Fitting a minibinder to a bacterial globin

The site on this target, a globin domain-containing protein from Actinomycetes, poses a problem of mixed chemistry. Methionines and aromatic rings that favor burial lie among charged and amide side chains that need water or a polar partner. A binder has to cover the first kind without stranding the second. All binding effects and structures described here come from computational prediction, not laboratory measurement.

Target sequence: MDKQILEESLASVGLPDDGLTVRFYEILFERYPDVEPMFQRDNKVQAAMLRTAIVSVIDNLDDGEWLTTNLESLGQRHAAMGVTAPMYEAVGECMIAAMTEIGGDAWTPAMTREWGEALSAVSALMLAGYPHT

Starting binder sequence: NLSPPKFWLAFLLSLLVFVVQAKAQKIRKDSDDDEDTEERIEKLAYKMFKEFYDYYKDRLEKYGISEDEVWRMFLDMLNQ

This is the structural model for those sequences.
């Protein structure tokens, strides 16, 4: 996982505004309409919170203990709400689709690979918070 | 299982808690003053909660969900 590629690609598609995460939610609801009741159609605040969460994960890639603790805790809360493992795959798919669309000609196969690895690692940490029984 | 209004509320509050925890981590890393650090984090958490609640207030009131109920849900998650 190459932190520099993640930071640079995020800066190009995810900063300075919430456009990435607004588009992410639009793609998610188009492809997976059954999840839309979990959210509000006006997604401004939820897109801003998600953008901040993504930035925070990238900023803390070198603090594995903090990431593990806080992503497992987030996963535990999702498990309590009934979120299942396939949802994490859907989120990753839609996030990469949003990044690819916004990045256009500037988006590279290396960026897709690095974000695929990062999103898979985040999902694994969140799923590690799920109860085993 | 949660009803649909409480499900989206719990989901978004969980995300808010993660964001609060991330901002708190940044404050702790940037601060040398431990006594005032936790007070700054508590003020930040309350400020972010109020911005969240005020944004959704009309919808939450329509569903009969009080600010006190949302605050308790937020605190329960934050203190996990």
């Amino acid at each position: 996982m190459d932190k520099q590629i993640l930071e640079e690609s995020l800066a190009s598609v995810g900063l300075p505004d919430d456009g990435l995460t607004v588009r992410f939610y639009e793609i998610l609801f188009e492809r997976y309409p059954d999840v839309e009741p979990m959210f509000q159609r006006d997604n401004k605040v939820q897109a801003a919170m998600l953008r901040t969460a993504i930035v925070s994960v990238i900023d803390n890639l070198d603090d594995g203990e903090w990431l593990t603790t806080n992503l497992e805790s987030l996963g535990q809360r999702h498990a309590a709400m009934g979120v299942t493992a396939p949802m994490y795959e859907a989120v990753g798919e839609c996030m990469i689709a949003a990044m690819t669309e916004i990045g256009g000609d500037a988006w590279t196969p290396a960026m897709t690979r690095e974000w695929g690895e990062a999103l898979s690692a985040v999902s694994a940490l969140m799923l590690a918070g799920y109860p085993h029984t | 299982n949660l009803s649909p209004p409480k499900f989206w509320l719990a989901f978004l509050l969980s995300l808010l808690v993660f964001v609060v925890q991330a901002k708190a981590q940044k404050i702790r890393k940037d601060s040398d003053d431990d006594e005032d650090t936790e007070e700054r984090i508590e003020k930040l958490a309350y400020k972010m909660f109020k911005e969240f609640y005020d944004y959704y207030k009309d919808r939450l009131e329509k569903y009969g969900i009080s600010e006190d109920e949302v605050w308790r849900m937020f605190l329960d998650m934050l203190n996990q």

The 80-residue binder lays its first helix along the site, with smaller contributions from helices 2 and 3. Mutations are always in the binder, and each variant is compared with the parent sequence, the best design so far.

Q25→H, in helix 1, gives a better predicted binder and is kept. Like the glutamine, histidine hydrogen-bonds to target D63 and rests against target W66. Its flat ring may suit the tryptophan better, although the contacts show no clear gain, and binder K29 loses its salt bridge to D63.

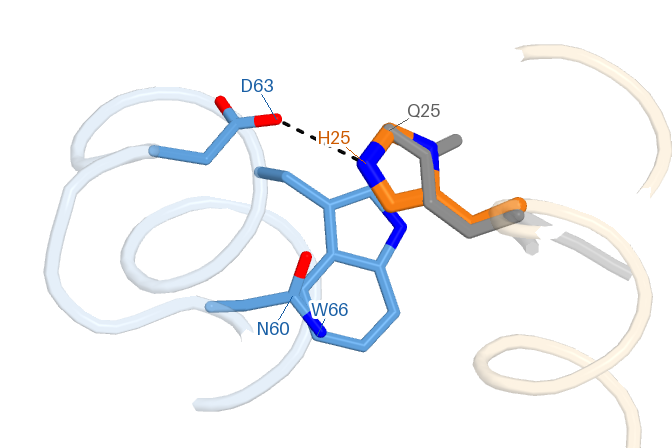
Q25→H, with the old side chain in gray, the new one in orange, and target N60, D63 and W66 in blue. Each close-up shows one of several predicted models, with close polar atoms joined by dashes; only those that persist from model to model count as bonds in the text.

Q21→N leaves the ranking about level and is not adopted. This helix 1 glutamine only grazes target W66, N70 and R77. The shorter amide lets go of R77, apparently at little cost.

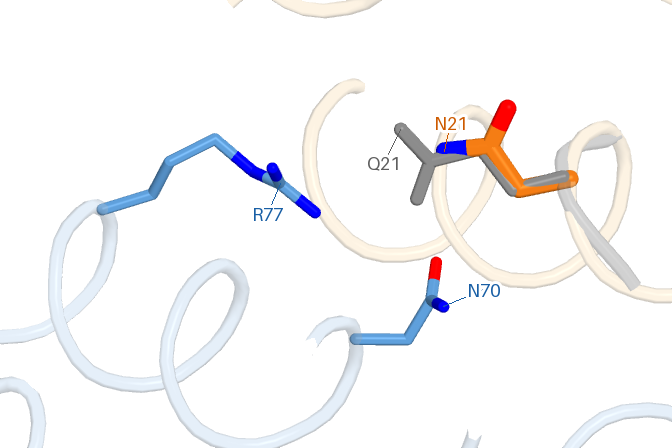
Q21→N beside target N70 and R77.

F18→W is predicted to be tolerated, without benefit, so F18 stays. The phenylalanine reaches from helix 1 into a largely nonpolar patch of target A53, V57, W66, N70, L71 and L74. Tryptophan adds a hydrogen bond to target S56 but gives up L74, while binder V19 loses A53. These changes may cancel.

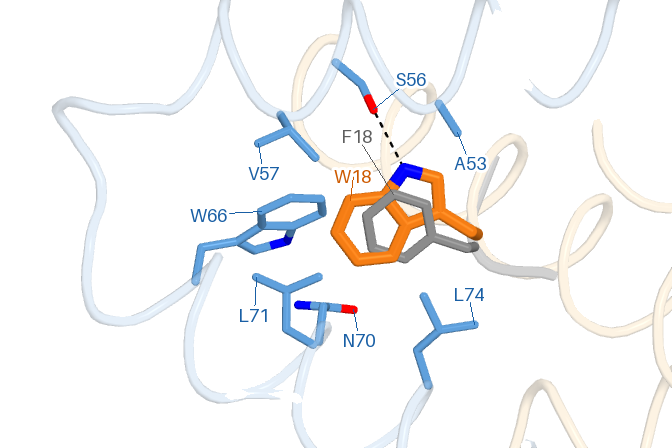
F18→W among target A53, S56, V57, W66, N70, L71 and L74.

With A10→K, in helix 1, the variant ranks higher and becomes the parent sequence. Both residues lie against target M81, and no salt bridge appears. Lysine's long hydrocarbon stem may cover the methionine more fully than a methyl group can.

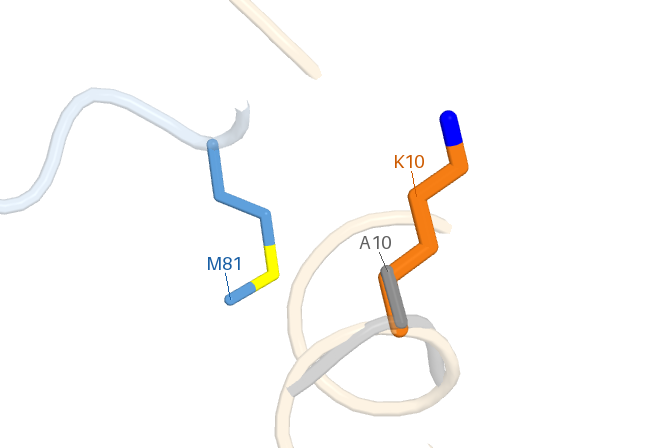
A10→K next to target M81.

Q21→N, tried on this new parent sequence, makes no appreciable difference and is set aside. Either amide merely brushes target W66 and N70.

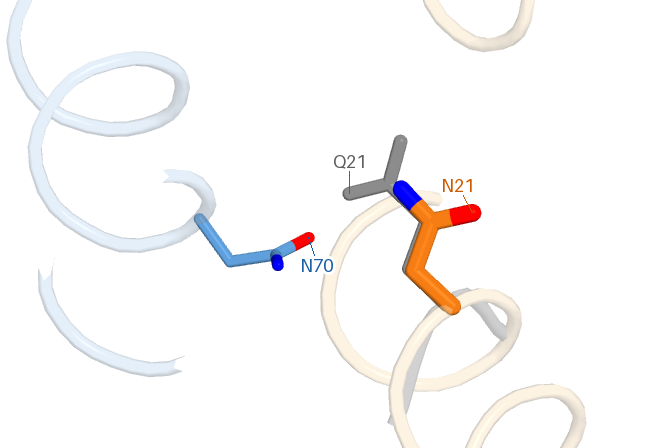
Q21→N near target N70.

V19→I + Q21→N is predicted to be advantageous, and both helix 1 mutations carry forward. Isoleucine keeps valine's contacts with target T52 and A53 and extends to target M49, while binder L15 gains A53 and binder Y55 loses target D42. N21 remains peripheral. Since Q21→N alone is neutral, the larger nonpolar residue at 19 probably supplies the gain.

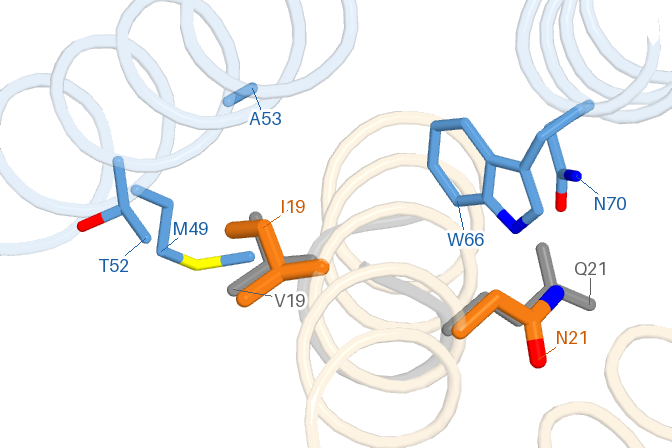
V19→I + Q21→N with target M49, T52, A53, W66 and N70.

L15→F + Y56→L makes a poorer predicted binder and is dropped. In helix 1, phenylalanine retains leucine's contacts with target M49, L50 and A53 and adds H78. In helix 2, leucine keeps target V45 but loses the tyrosine's contact with Q40. Either crowding at 15 or reduced coverage at 56 could be responsible.

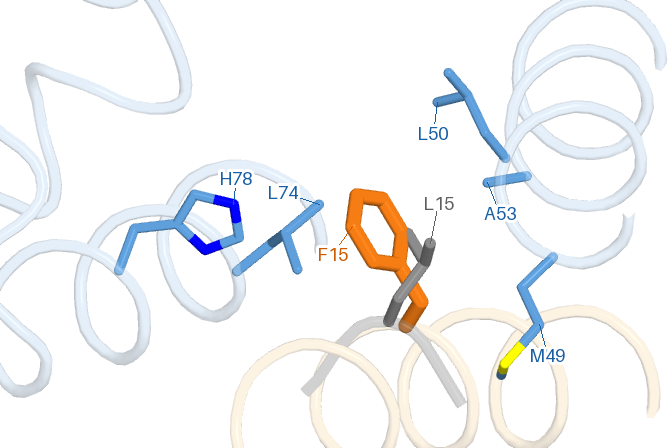
L15→F among target M49, L50, A53, L74 and H78.

F11→L + L12→M ranks alongside the parent sequence, which is retained. In helix 1, L11 meets the same target residues as the ring did, F39, H78 and M81, and M12 adds target M49 to its Q46 contact. Other additions, including a salt bridge from binder R59 to target D42, bring no net advantage.

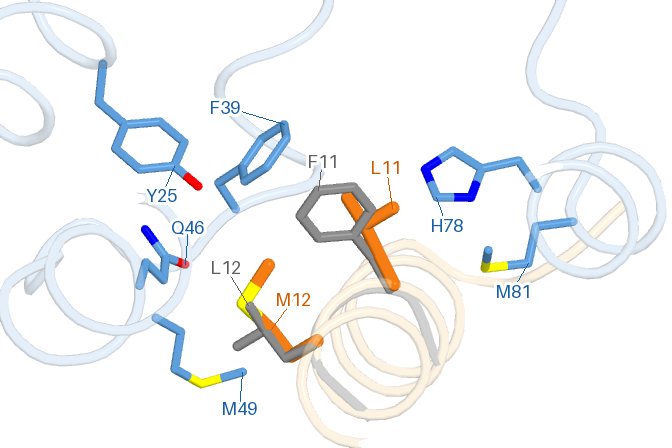
F11→L + L12→M with target Y25, F39, Q46, M49, H78 and M81.

L12→T ranks higher and enters the parent sequence. Where leucine simply leaned on target Q46, threonine hydrogen-bonds to it and also touches target M49. Giving the amide a polar partner plausibly outweighs the packing lost elsewhere, between binder L15 and I19 and target A53, and between binder F52 and M49.

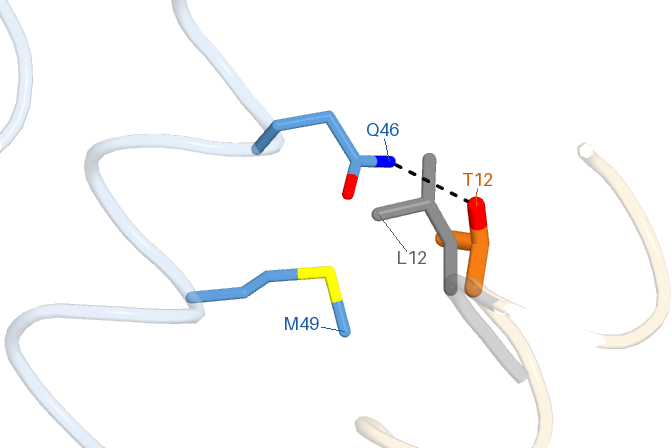
L12→T beside target Q46 and M49.

S14→D + K29→Q is predicted to be severely damaging and is discarded. Serine in helix 1 hydrogen-bonds to target R77, including through the backbone. Aspartate instead forms a salt bridge with R77, hydrogen-bonds to target H78 and presses against target L74 and M81. Position 29 only shifts a glancing contact from target N60 to D63. Burying a carboxylate may cost more than its new bonds repay, though neither mutation is tested alone.

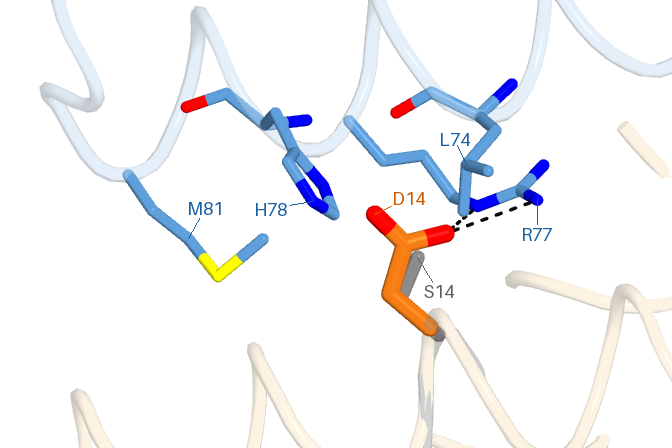
S14→D among target L74, R77, H78 and M81.

The R59→H variant ranks lower, so arginine remains in helix 2. Its hydrogen bond to the backbone of target Q40 gives way to histidine bonding and packing with that residue. Binder P5 loses Q40, and binder W8 trades target D42 for Q46, suggesting a less favorable fit along this target loop.

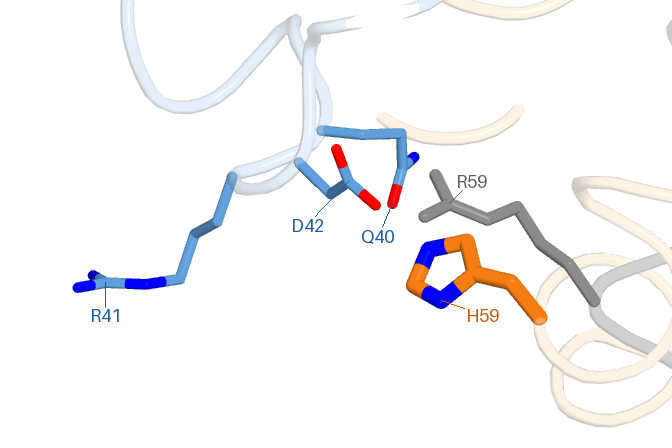
R59→H near target Q40, R41 and D42.

L75→R is predicted to be neutral and is not kept. Neither side chain makes lasting contact with the target from this helix 3 position, and the loss of a hydrogen bond between binder Q80 and target Q76 has no evident cost.

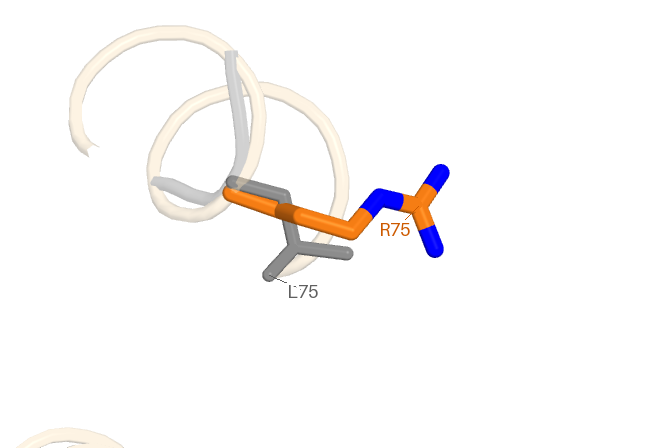
L75→R, with no target residue close enough to draw.

For N1→S the ranking is essentially unchanged, and N1 stays. The binder's terminal residue has no stable target partner in either form.

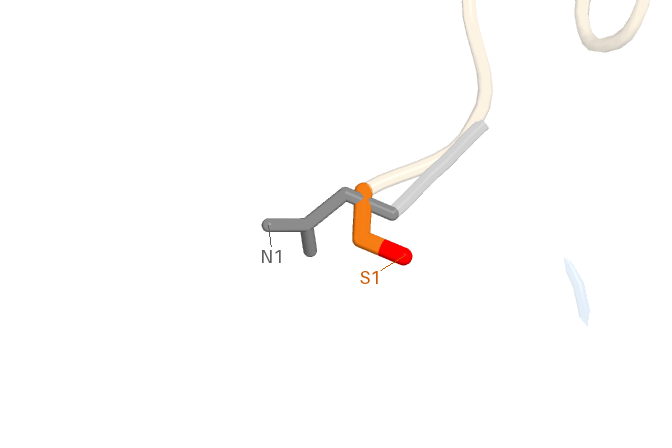
N1→S, with no target residue within drawing range.

S14→W yields a poorer predicted binder and is rejected. Tryptophan still lies against target R77 but forfeits the hydrogen bonds made by serine. Together with the aspartate variant, this suggests that the position suits a small, uncharged polar residue.

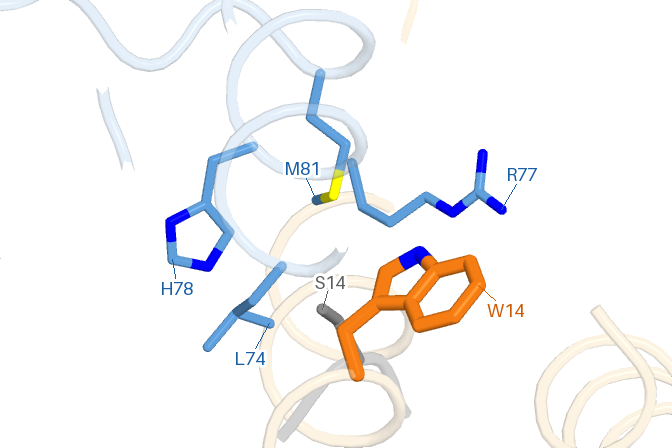
S14→W with target L74, R77, H78 and M81.

Combining N1→S + L75→R is predicted to be tolerated but adds nothing, so the parent sequence stands. As in the separate variants, neither position engages the target consistently.

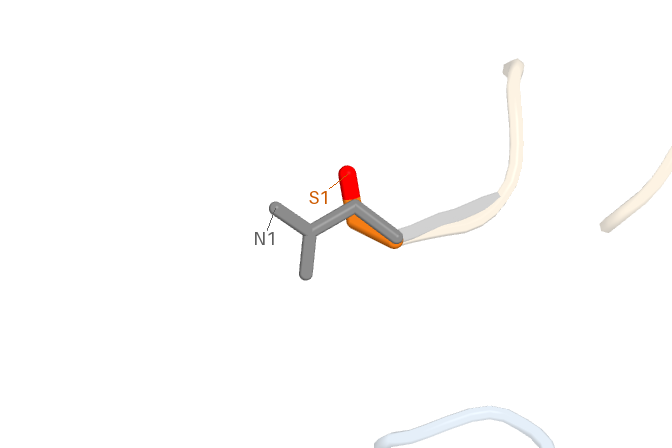
N1→S, with no target residue near enough to show.

M77→N is predicted to be damaging and is left out. Both side chains reach from helix 3 to target R77, but a short amide probably covers the arginine's hydrocarbon stem less well than methionine. Other losses include a hydrogen bond that binder N21 makes to target N70 in the parent sequence.

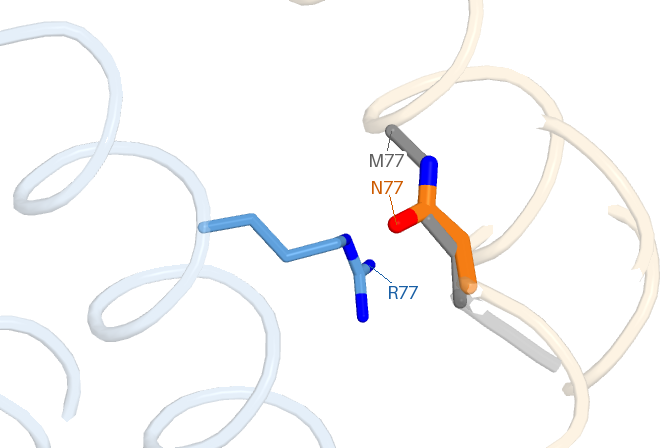
Binder M77→N next to target R77.

P4→S + A22→M ranks far lower, and neither helix 1 mutation is retained. Serine loses proline's contact with target M38. Methionine reaches beyond alanine's partner, target W66, to S56, N60 and L67, while binder L2, P5 and F7 lose target M81, Q40 and V83, respectively. Extra bulk may displace the helix, or removing proline may loosen its start; the pair cannot separate these explanations.

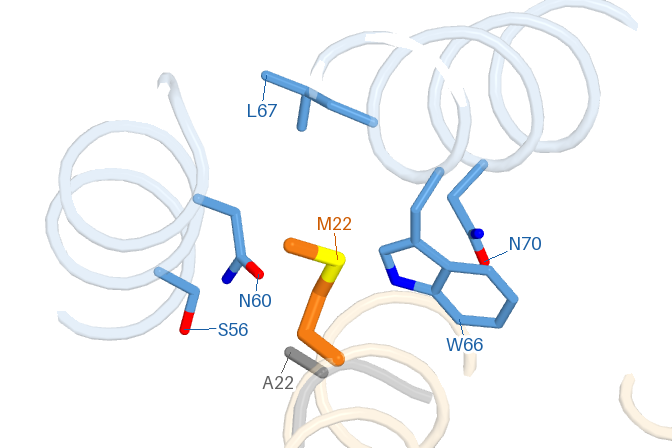
A22→M among target S56, N60, W66, L67 and N70.

The F11→Q variant is a poorer predicted binder, so F11 is retained. Glutamine keeps target F39 and M81 but loses H78. Because leucine is tolerated here alongside L12→M, nonpolar character seems to matter more than an aromatic ring.

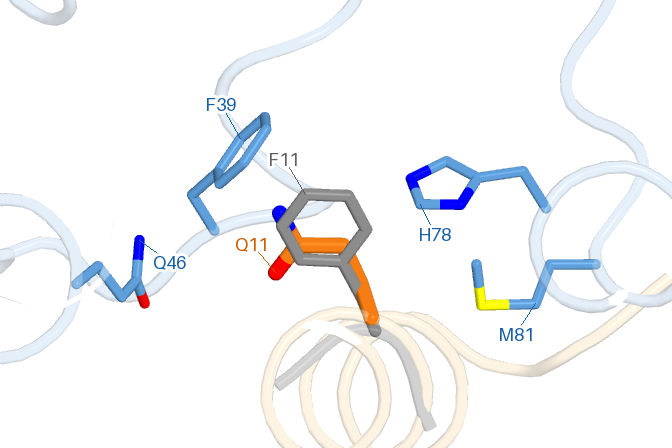
F11→Q with target F39, Q46, H78 and M81.

The best design overall carries A10→K + L12→T + V19→I + Q21→N + Q25→H. It is a far better predicted binder than the start, and its interface is modelled with confidence.

Final binder sequence: NLSPPKFWLKFTLSLLVFIVNAKAHKIRKDSDDDEDTEERIEKLAYKMFKEFYDYYKDRLEKYGISEDEVWRMFLDMLNQ

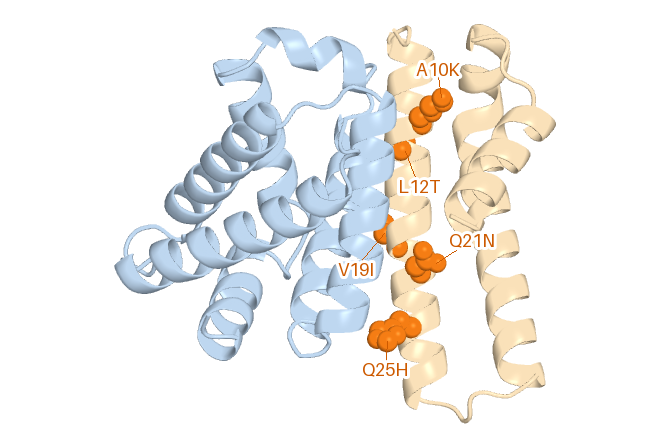
The final complex, with the target in pale blue, the binder in pale orange and side chains that differ from the start as orange spheres.

Against this target, the predictions favor a largely nonpolar helix with polar residues at particular points. Binder F7 and W8 cover the region of target M38 and F39, and F18 fills the patch around target V57 and W66. Position 11 suits a hydrophobic side chain, 19 an isoleucine reaching target M49, and 10 a lysine alongside target M81. The favored polar partners are T12 for target Q46, S14 for target R77, and H25 for target D63. From the other helices, R59 at target Q40 and M77 against target R77 are worth preserving.

The predictions disfavor amides at binder positions 11 and 77, histidine at 59 and a bulky ring at 14. Paired mutations also cast suspicion on a negative charge at 14, larger residues at 15 and 22, and the removal of P4 or Y56. Added contacts alone do not ensure better predicted binding, so each side chain is best judged by how its size and polarity match the surface it faces.